# Designing a minibinder against a Collinsella HPr domain

How does a small protein cover a greasy patch that has positive charges beside it? That is the problem at this site on an HPr domain-containing protein from Collinsella. Its helices present nonpolar side chains alongside arginines, which are costly to take out of water.

The structures and all effects on binding come from prediction, so they are presumably sensible guesses, but none is a measurement.

Target sequence: MLAACRAMGRGRAVELRRCRVVITFSHTITTPQGLHARPVVVICRAVLDHLSSVSVQLGERGASGSDMVGLMGLDGRGGDTLTFTIDGPDEHEVATEIRAICTQML

Starting binder sequence: SEYVERLEALIESAEERGYLDSDDRQILDFFKENIEKNEDNKELSEELFKFAERFIEELEANQ

Folding the sequences together gives this model.
């Protein structure tokens, strides 16, 4: 959305983009059901309701947080560690929601 | 698409039998929305439907 405009806007808009950092955190799954349909849908809804991009990694496998089939395909099980990378204008809000989802359902 | 109609029927049946709370209904509606968005992709629609069907089956099993 604003990325192309900021790229054209020379140094001042570009400087604002350089100040943005991504949020990365990990969660180790503690539930026997693992990363099943319920937590996947709740994560996907949270991501789609916000502006930030979310990437989810399990070892070498990854999926977009907005990709329901991809998230199910990670096959996260108890003991597996998920790593979330969140990048966008509302990344702190999204990270807070995803952490809560992980604590409550994973 | 046929998967949307089939999922709607499953949701209605589960709701009538009383094991579908409001959170579970929202989850199933989200599956339905995703199938609707991807109706041109039959493989994806089928995969989404199978996940939703399994979710309903698990709700039934946990009653």

From the binder's second helix, Asp24 forms a salt bridge with the target's Arg38, while Ile27, Phe30 and Phe31 gather around the target's Val41. From its third helix, Leu44, Glu47, Leu48 and Phe51 meet the target's Val69, and Phe55 lies against the target's Ala37 and Arg38.

## 1. Positions 24 and 51

What happens if the binder's Asp24 goes to Ile and Phe51 to Leu? The modelled interaction gets weaker, and no reliable pose emerges. Isoleucine cannot pair with the target's Arg38, and leucine offers less surface than the ring that covered the target's Val69 and Met72. Either could matter, and the starting design remains the running best.

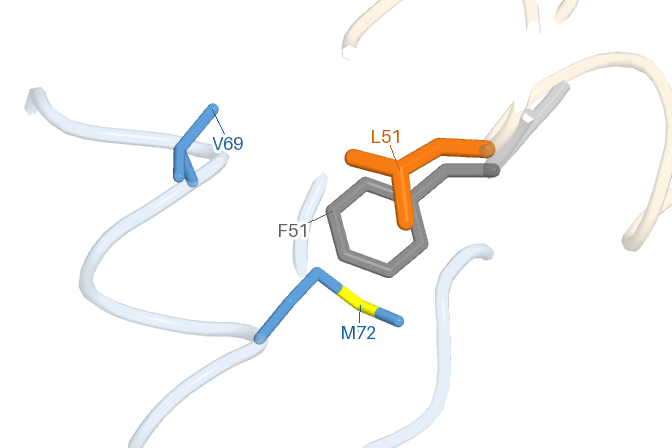
Phe51 to Leu near the target's Val69 and Met72, with the old side chain gray, the new one orange and target residues blue. Throughout, dashed lines are the polar contacts of just the one model drawn; the description keeps to bonds found in a majority of the models.

## 2. Positions 26 and 27

How about Gln26 to Asp with Ile27 to Thr, in the second helix? This variant is predicted to bind far more tightly and becomes the running best.

Asp26, like the glutamine, only grazes the target's Arg45. Ile27 lay against the target's Arg38 and Val41, whereas Thr27 meets Ala37 and Val41. The binder's Phe55 also leaves Arg38, while its Asp21 and Asp23 gain salt bridges to that arginine. Perhaps the smaller threonine lets Arg38 reach these acids, though neither mutation is tested alone.

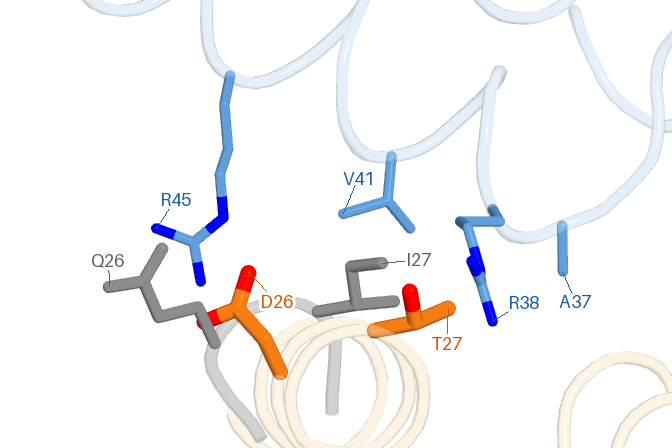
Ile27 to Thr and Gln26 to Asp, with the target's Ala37, Arg38, Val41 and Arg45.

## 3. Position 21

What does Asp21 to Trp do in the binder's loop? It is predicted to destabilize the complex greatly, and is dropped. The salt bridge to the target's Arg38 disappears, and tryptophan finds no lasting contact. The binder's Asp23 loses Arg38 too, suggesting that these acids hold the arginine cooperatively.

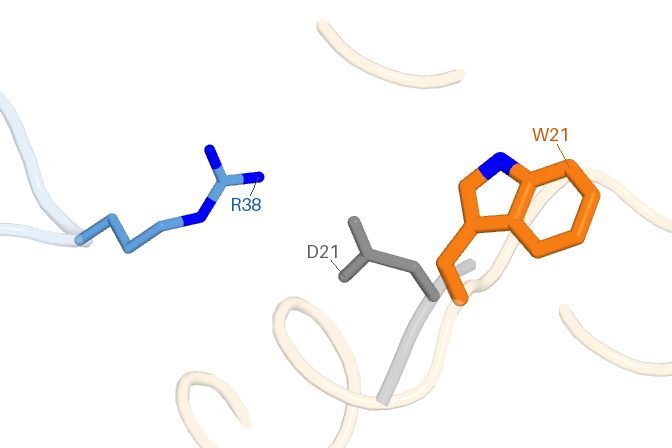
Asp21 to Trp beside the target's Arg38.

## 4. Positions 51 and 54

Now take Phe51 to Tyr and Arg54 to Gln: which way does the calculation go? It favors the pair, giving a new running best. Tyr51 covers the target's Val69 and Met72 as phenylalanine did, and neither residue at 54 steadily touches the target, so contacts leave the gain unexplained. Removing a positive charge may suit a site that carries arginines.

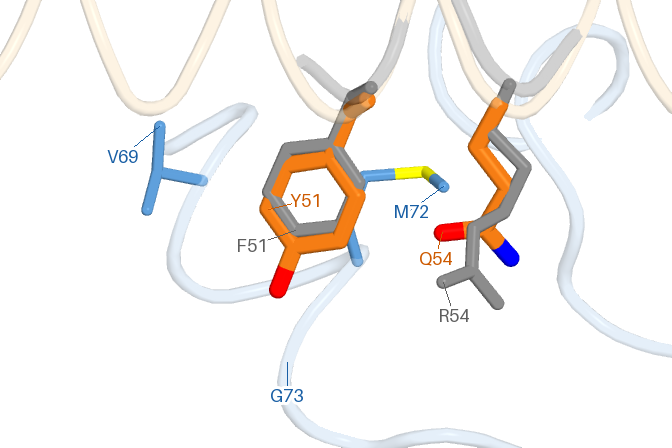
Phe51 to Tyr and Arg54 to Gln, with the target's Val69, Met72 and Gly73.

## 5. Positions 30, 44, 51 and 55

What follows from Phe30 to Met, Leu44 to Tyr, Tyr51 to Leu and Phe55 to Met together? Binding is predicted to weaken, so the running best stands.

Tyr44 keeps the leucine's contact with the target's Val69 and adds hydrogen bonds to Asp67 and the backbone of Met68 and Val69. The binder's Met30 and Leu51 retain their predecessors' partners, but Met55 only brushes the target's Ala37. Giving up three aromatic rings may cost more than the hydrogen bonds return.

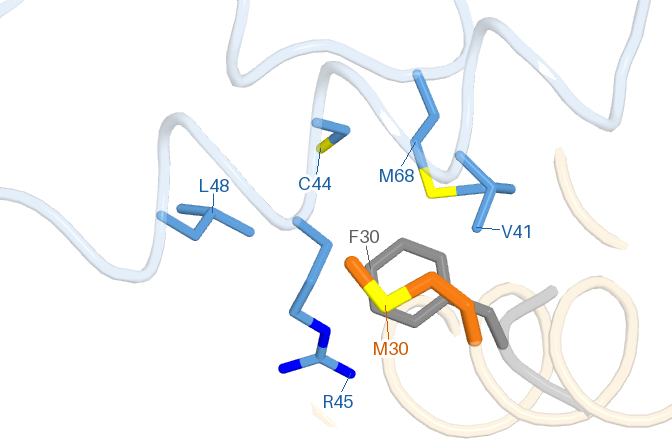
Phe30 to Met, with the target's Val41, Cys44, Arg45, Leu48 and Met68.

## 6. Position 34

Does Asn34 to Met, in the second helix, change anything? It is predicted to stabilize the complex and is carried forward. Asparagine touched the target's Met68, and methionine reaches the target's Leu48 as well. A flexible, nonpolar chain probably suits these greasy neighbors better than an amide that needs hydrogen bonds.

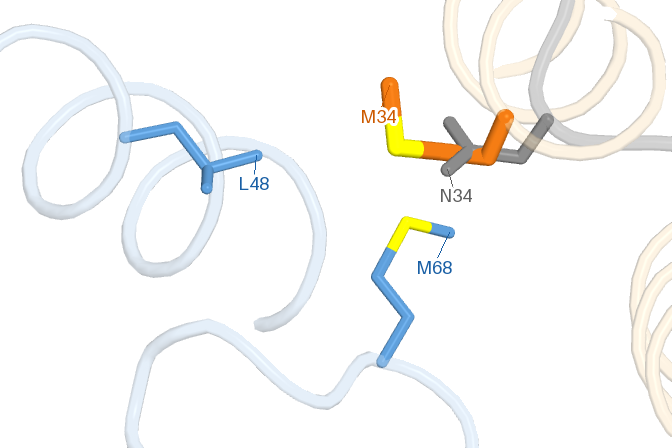
Asn34 to Met beside the target's Leu48 and Met68.

## 7. Positions 27, 30, 44 and 51

Where do Thr27 to Trp, Phe30 to Arg, Leu44 to Val and Tyr51 to Met lead? The calculation strongly disfavors them, finds no trustworthy placement for the binder, and leaves the running best unchanged. Tryptophan may crowd the target's Ala37 and Val41, and arginine would put positive charge near the target's Arg45. The other mutations trim side chains that met the target's Val69, so no single cause can be assigned.

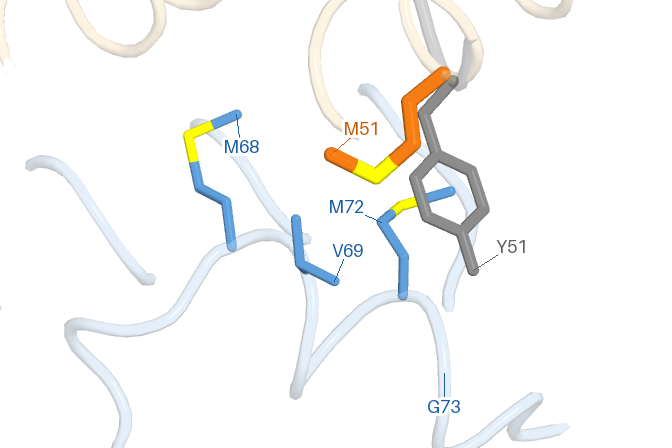
Tyr51 to Met, laid onto the earlier design's pose, with the target's Met68, Val69, Met72 and Gly73.

## 8. Position 30

What about Phe30 to Leu by itself? The modelled interaction gets much weaker, and phenylalanine stays. Leucine still meets the target's Val41, Cys44, Arg45 and Met68, although the binder's Leu48 loses touch with Met68. Having the same neighbors need not mean fitting as well: the broad, flat ring probably fills this space more completely.

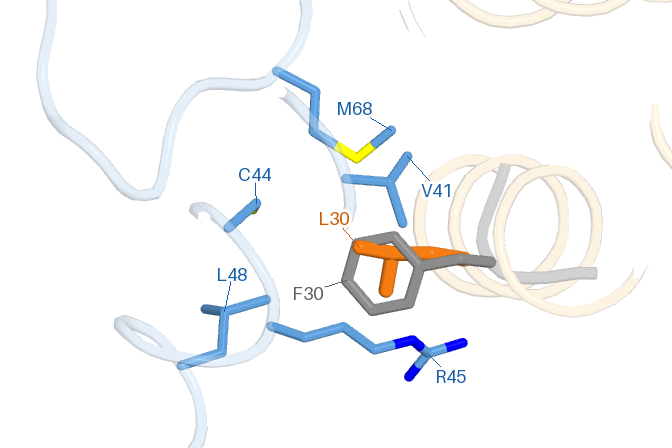
Phe30 to Leu among the target's Val41, Cys44, Arg45, Leu48 and Met68.

## 9. Positions 44 and 48

How do the binder's Leu44 to Ala and Leu48 to Gln fare? Much weaker binding is predicted, and both are discarded. Ala44 no longer reaches the target's Val69. Gln48 still meets the target's Met68 and Val69, but burying its polar amide there is probably costly. A new contact between the binder's Phe30 and the target's Leu48 does not compensate.

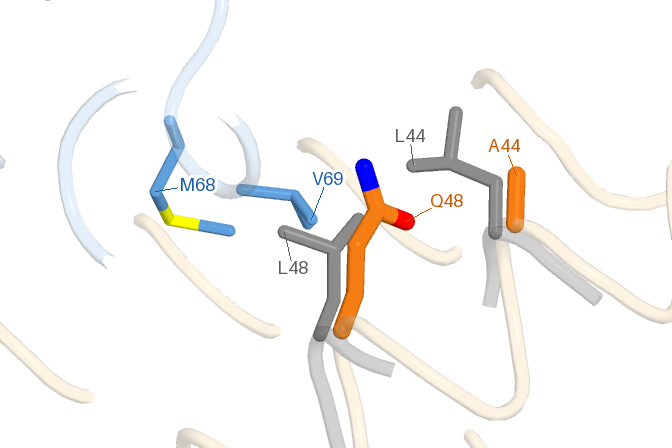
The binder's Leu48 to Gln and Leu44 to Ala, with the target's Met68 and Val69.

## 10. Positions 30 and 51

What if Phe30 goes to Val while Tyr51 goes to Trp? The pair is predicted to destabilize the complex severely, with no dependable pose, and is set aside. Valine offers even less than leucine to the surface around the target's Val41, which could account for the loss. Tryptophan's fit against the target's Val69 and Met72 remains unknown.

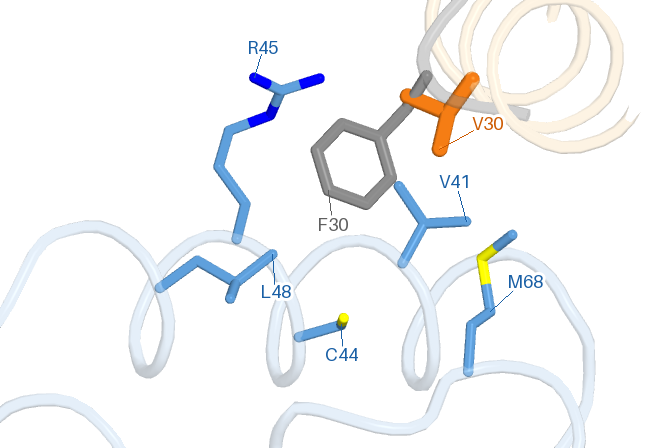
Phe30 to Val, with the target's Val41, Cys44, Arg45, Leu48 and Met68.

## 11. Positions 4, 19, 47 and 55

What comes of Val4 to Ala, Tyr19 to Trp, Glu47 to Lys and Phe55 to His? The modelled interaction gets stronger, making this the running best. Binder positions 4 and 19 have no steady target contact before or after. Lys47 lies against the target's Val69 as glutamate did, and His55 takes over the contact with the target's Ala37. With the partners unchanged, the source of the gain is unclear.

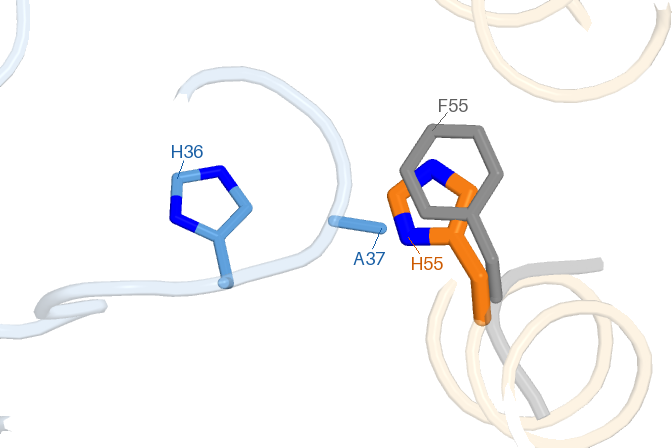
Phe55 to His near the target's His36 and Ala37.

## 12. Position 8

Does Glu8 to Lys, a charge reversal in the first helix, register? Predicted binding is about the same, so the running best is kept. Neither side chain engages the target. A salt bridge that the binder's Asp26 makes with the target's Arg45 in the running best disappears, hinting that it is dispensable.

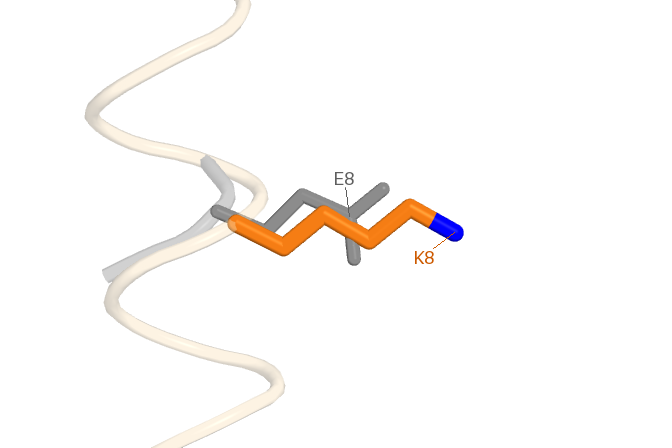
Glu8 to Lys, with no target residue near enough to draw.

## 13. Position 15

And Glu15 to Ala, in the same helix? The calculation is essentially indifferent, and glutamate stays. Neither residue has a lasting target contact, so there is presumably little to gain or lose.

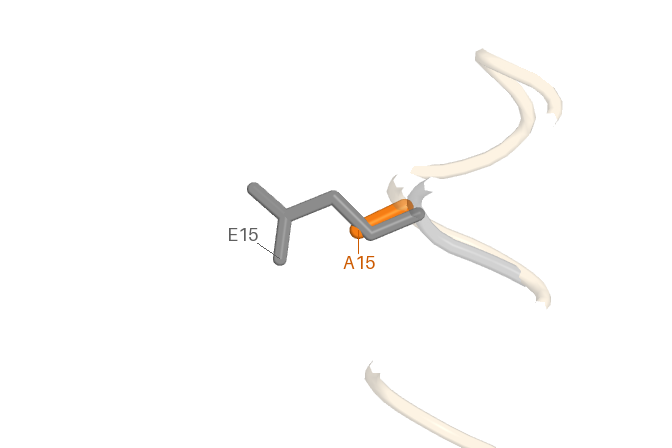
Glu15 to Ala, with no target residue close by.

## 14. Positions 30 and 48

What results from pairing the binder's Phe30 to Leu with Leu48 to Ala? The variant is predicted to bind far more weakly and is not kept. Leu30 holds the target's Val41 and Arg45 but loses Cys44 and Met68. Ala48 scarcely reaches the target's Met68 and Val69, and the binder's Asp26 loses its bridge to Arg45. Since Leu30 alone is strongly disfavored, alanine's share is uncertain.

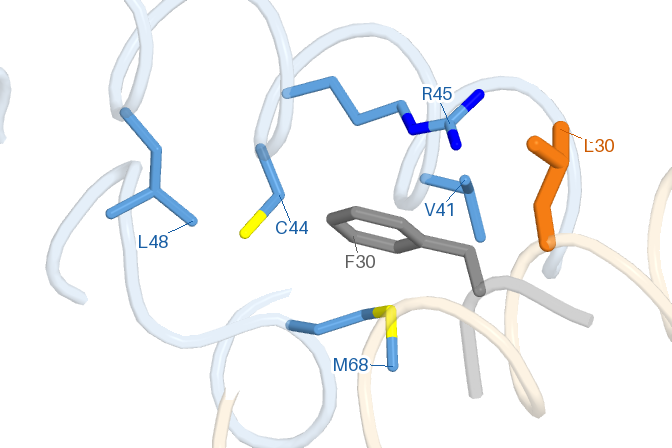
Phe30 to Leu, with the target's Val41, Cys44, Arg45, Leu48 and Met68.

## 15. Position 60

Is Glu60 to Ala, late in the third helix, felt at the interface? The modelled interaction hardly changes, and the running best holds. Neither side chain makes steady contact with the target.

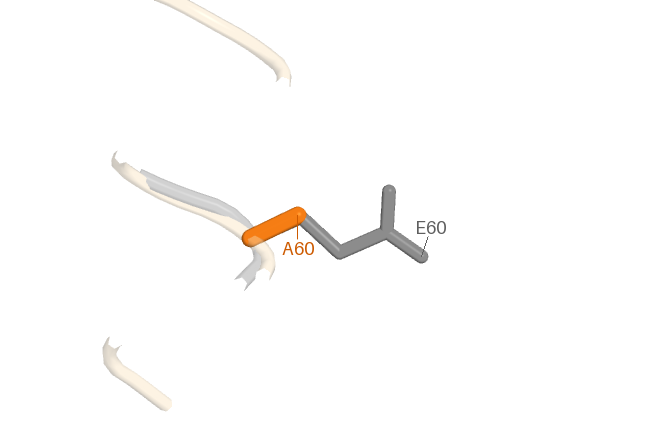
Glu60 to Ala, with no target residue in range.

## 16. Position 37

What of the binder's Lys37 to Ala? Predicted stability stays roughly level, and lysine is retained. Although it belongs to the second helix, this position has no persistent target partner with either residue.

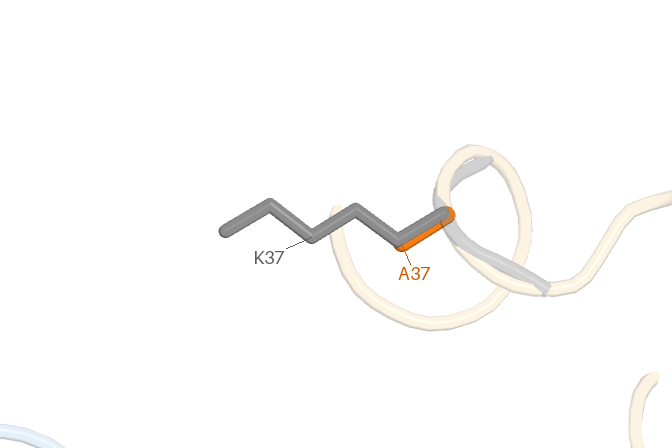
The binder's Lys37 to Ala, with no target residue nearby.

## 17. Positions 27 and 31

How does the complex respond to Thr27 to Ala with Phe31 to Met? The calculation heavily disfavors the pair, and neither is adopted. In the running best, Thr27 touches the target's Ala37, Arg38 and Val41, but alanine keeps only Val41. Met31 keeps the target's Met68 while losing the ring's contacts with Ala37 and Val41. Together they probably leave this patch poorly covered.

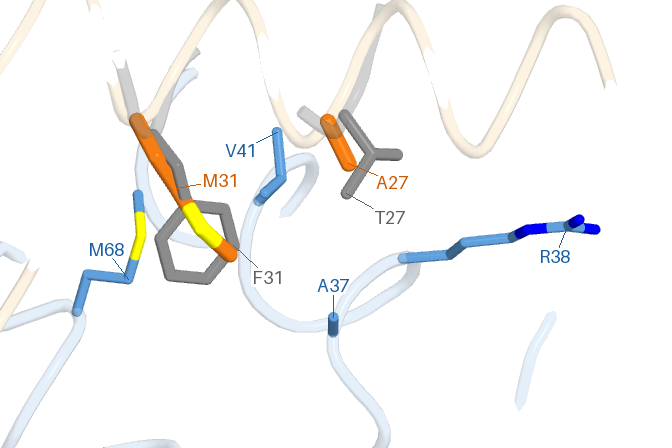
Phe31 to Met and Thr27 to Ala, with the target's Ala37, Arg38, Val41 and Met68.

## 18. Positions 13 and 44

What do Ser13 to Asp and Leu44 to Thr bring? Predicted binding is little changed, and the running best stays. Binder position 13 remains out of contact. Thr44 only skims the target's Val69, while the binder's Phe31 gains the target's Met72. This tolerance suggests, without proving, that Gln48 is the costlier mutation in variant 9.

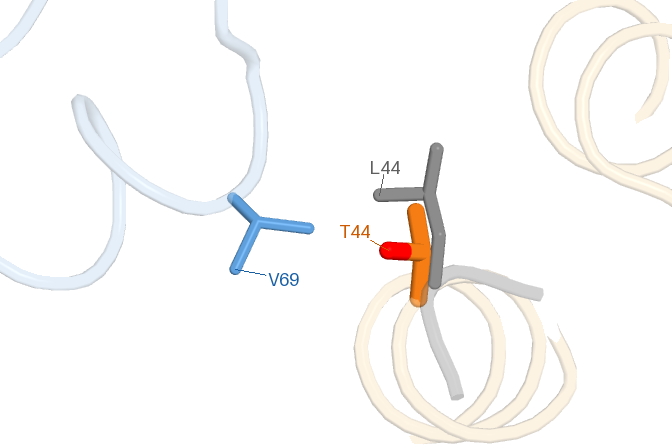
Leu44 to Thr beside the target's Val69.

## What the target asks of a binder

The best design overall is variant 11, which also carries the mutations of variants 2, 4 and 6. It is predicted to bind far more tightly than the start, with a confidently modelled interface.

Final binder sequence: SEYAERLEALIESAEERGWLDSDDRDTLDFFKEMIEKNEDNKELSEKLFKYAEQHIEELEANQ

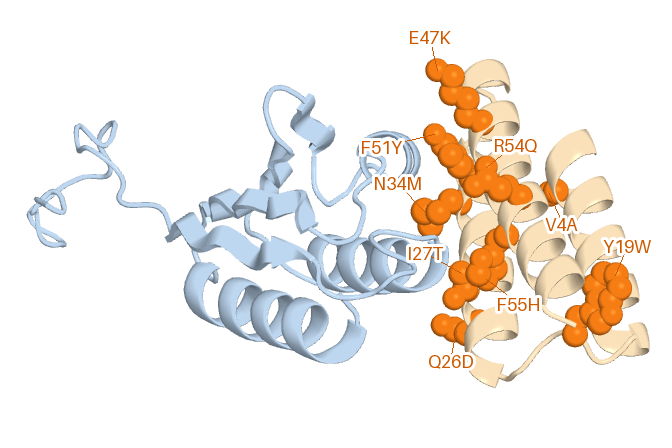
The final complex, with the target pale blue, the binder pale orange and side chains that differ from the start as orange spheres.

The predictions favor a well-filled nonpolar center with acids beside it. The binder's Asp21, Asp23 and Asp24 surround the target's Arg38, with the clearest evidence for Asp21, while Asp26 pairs less consistently with Arg45.

Over the target's Val41 and Met68, they favor phenylalanine at binder position 30 and methionine at 34. Less directly, they support threonine at 27, phenylalanine at 31, leucine at 48, and tyrosine at 51 against the target's Val69 and Met72. Binder position 44 appears more forgiving, as do the sampled positions 8, 13, 15, 37 and 60, which lack steady target contacts.

The calculations argue against removing the acids around Arg38, shrinking the central side chains, or burying polar groups against Met68 and Val69.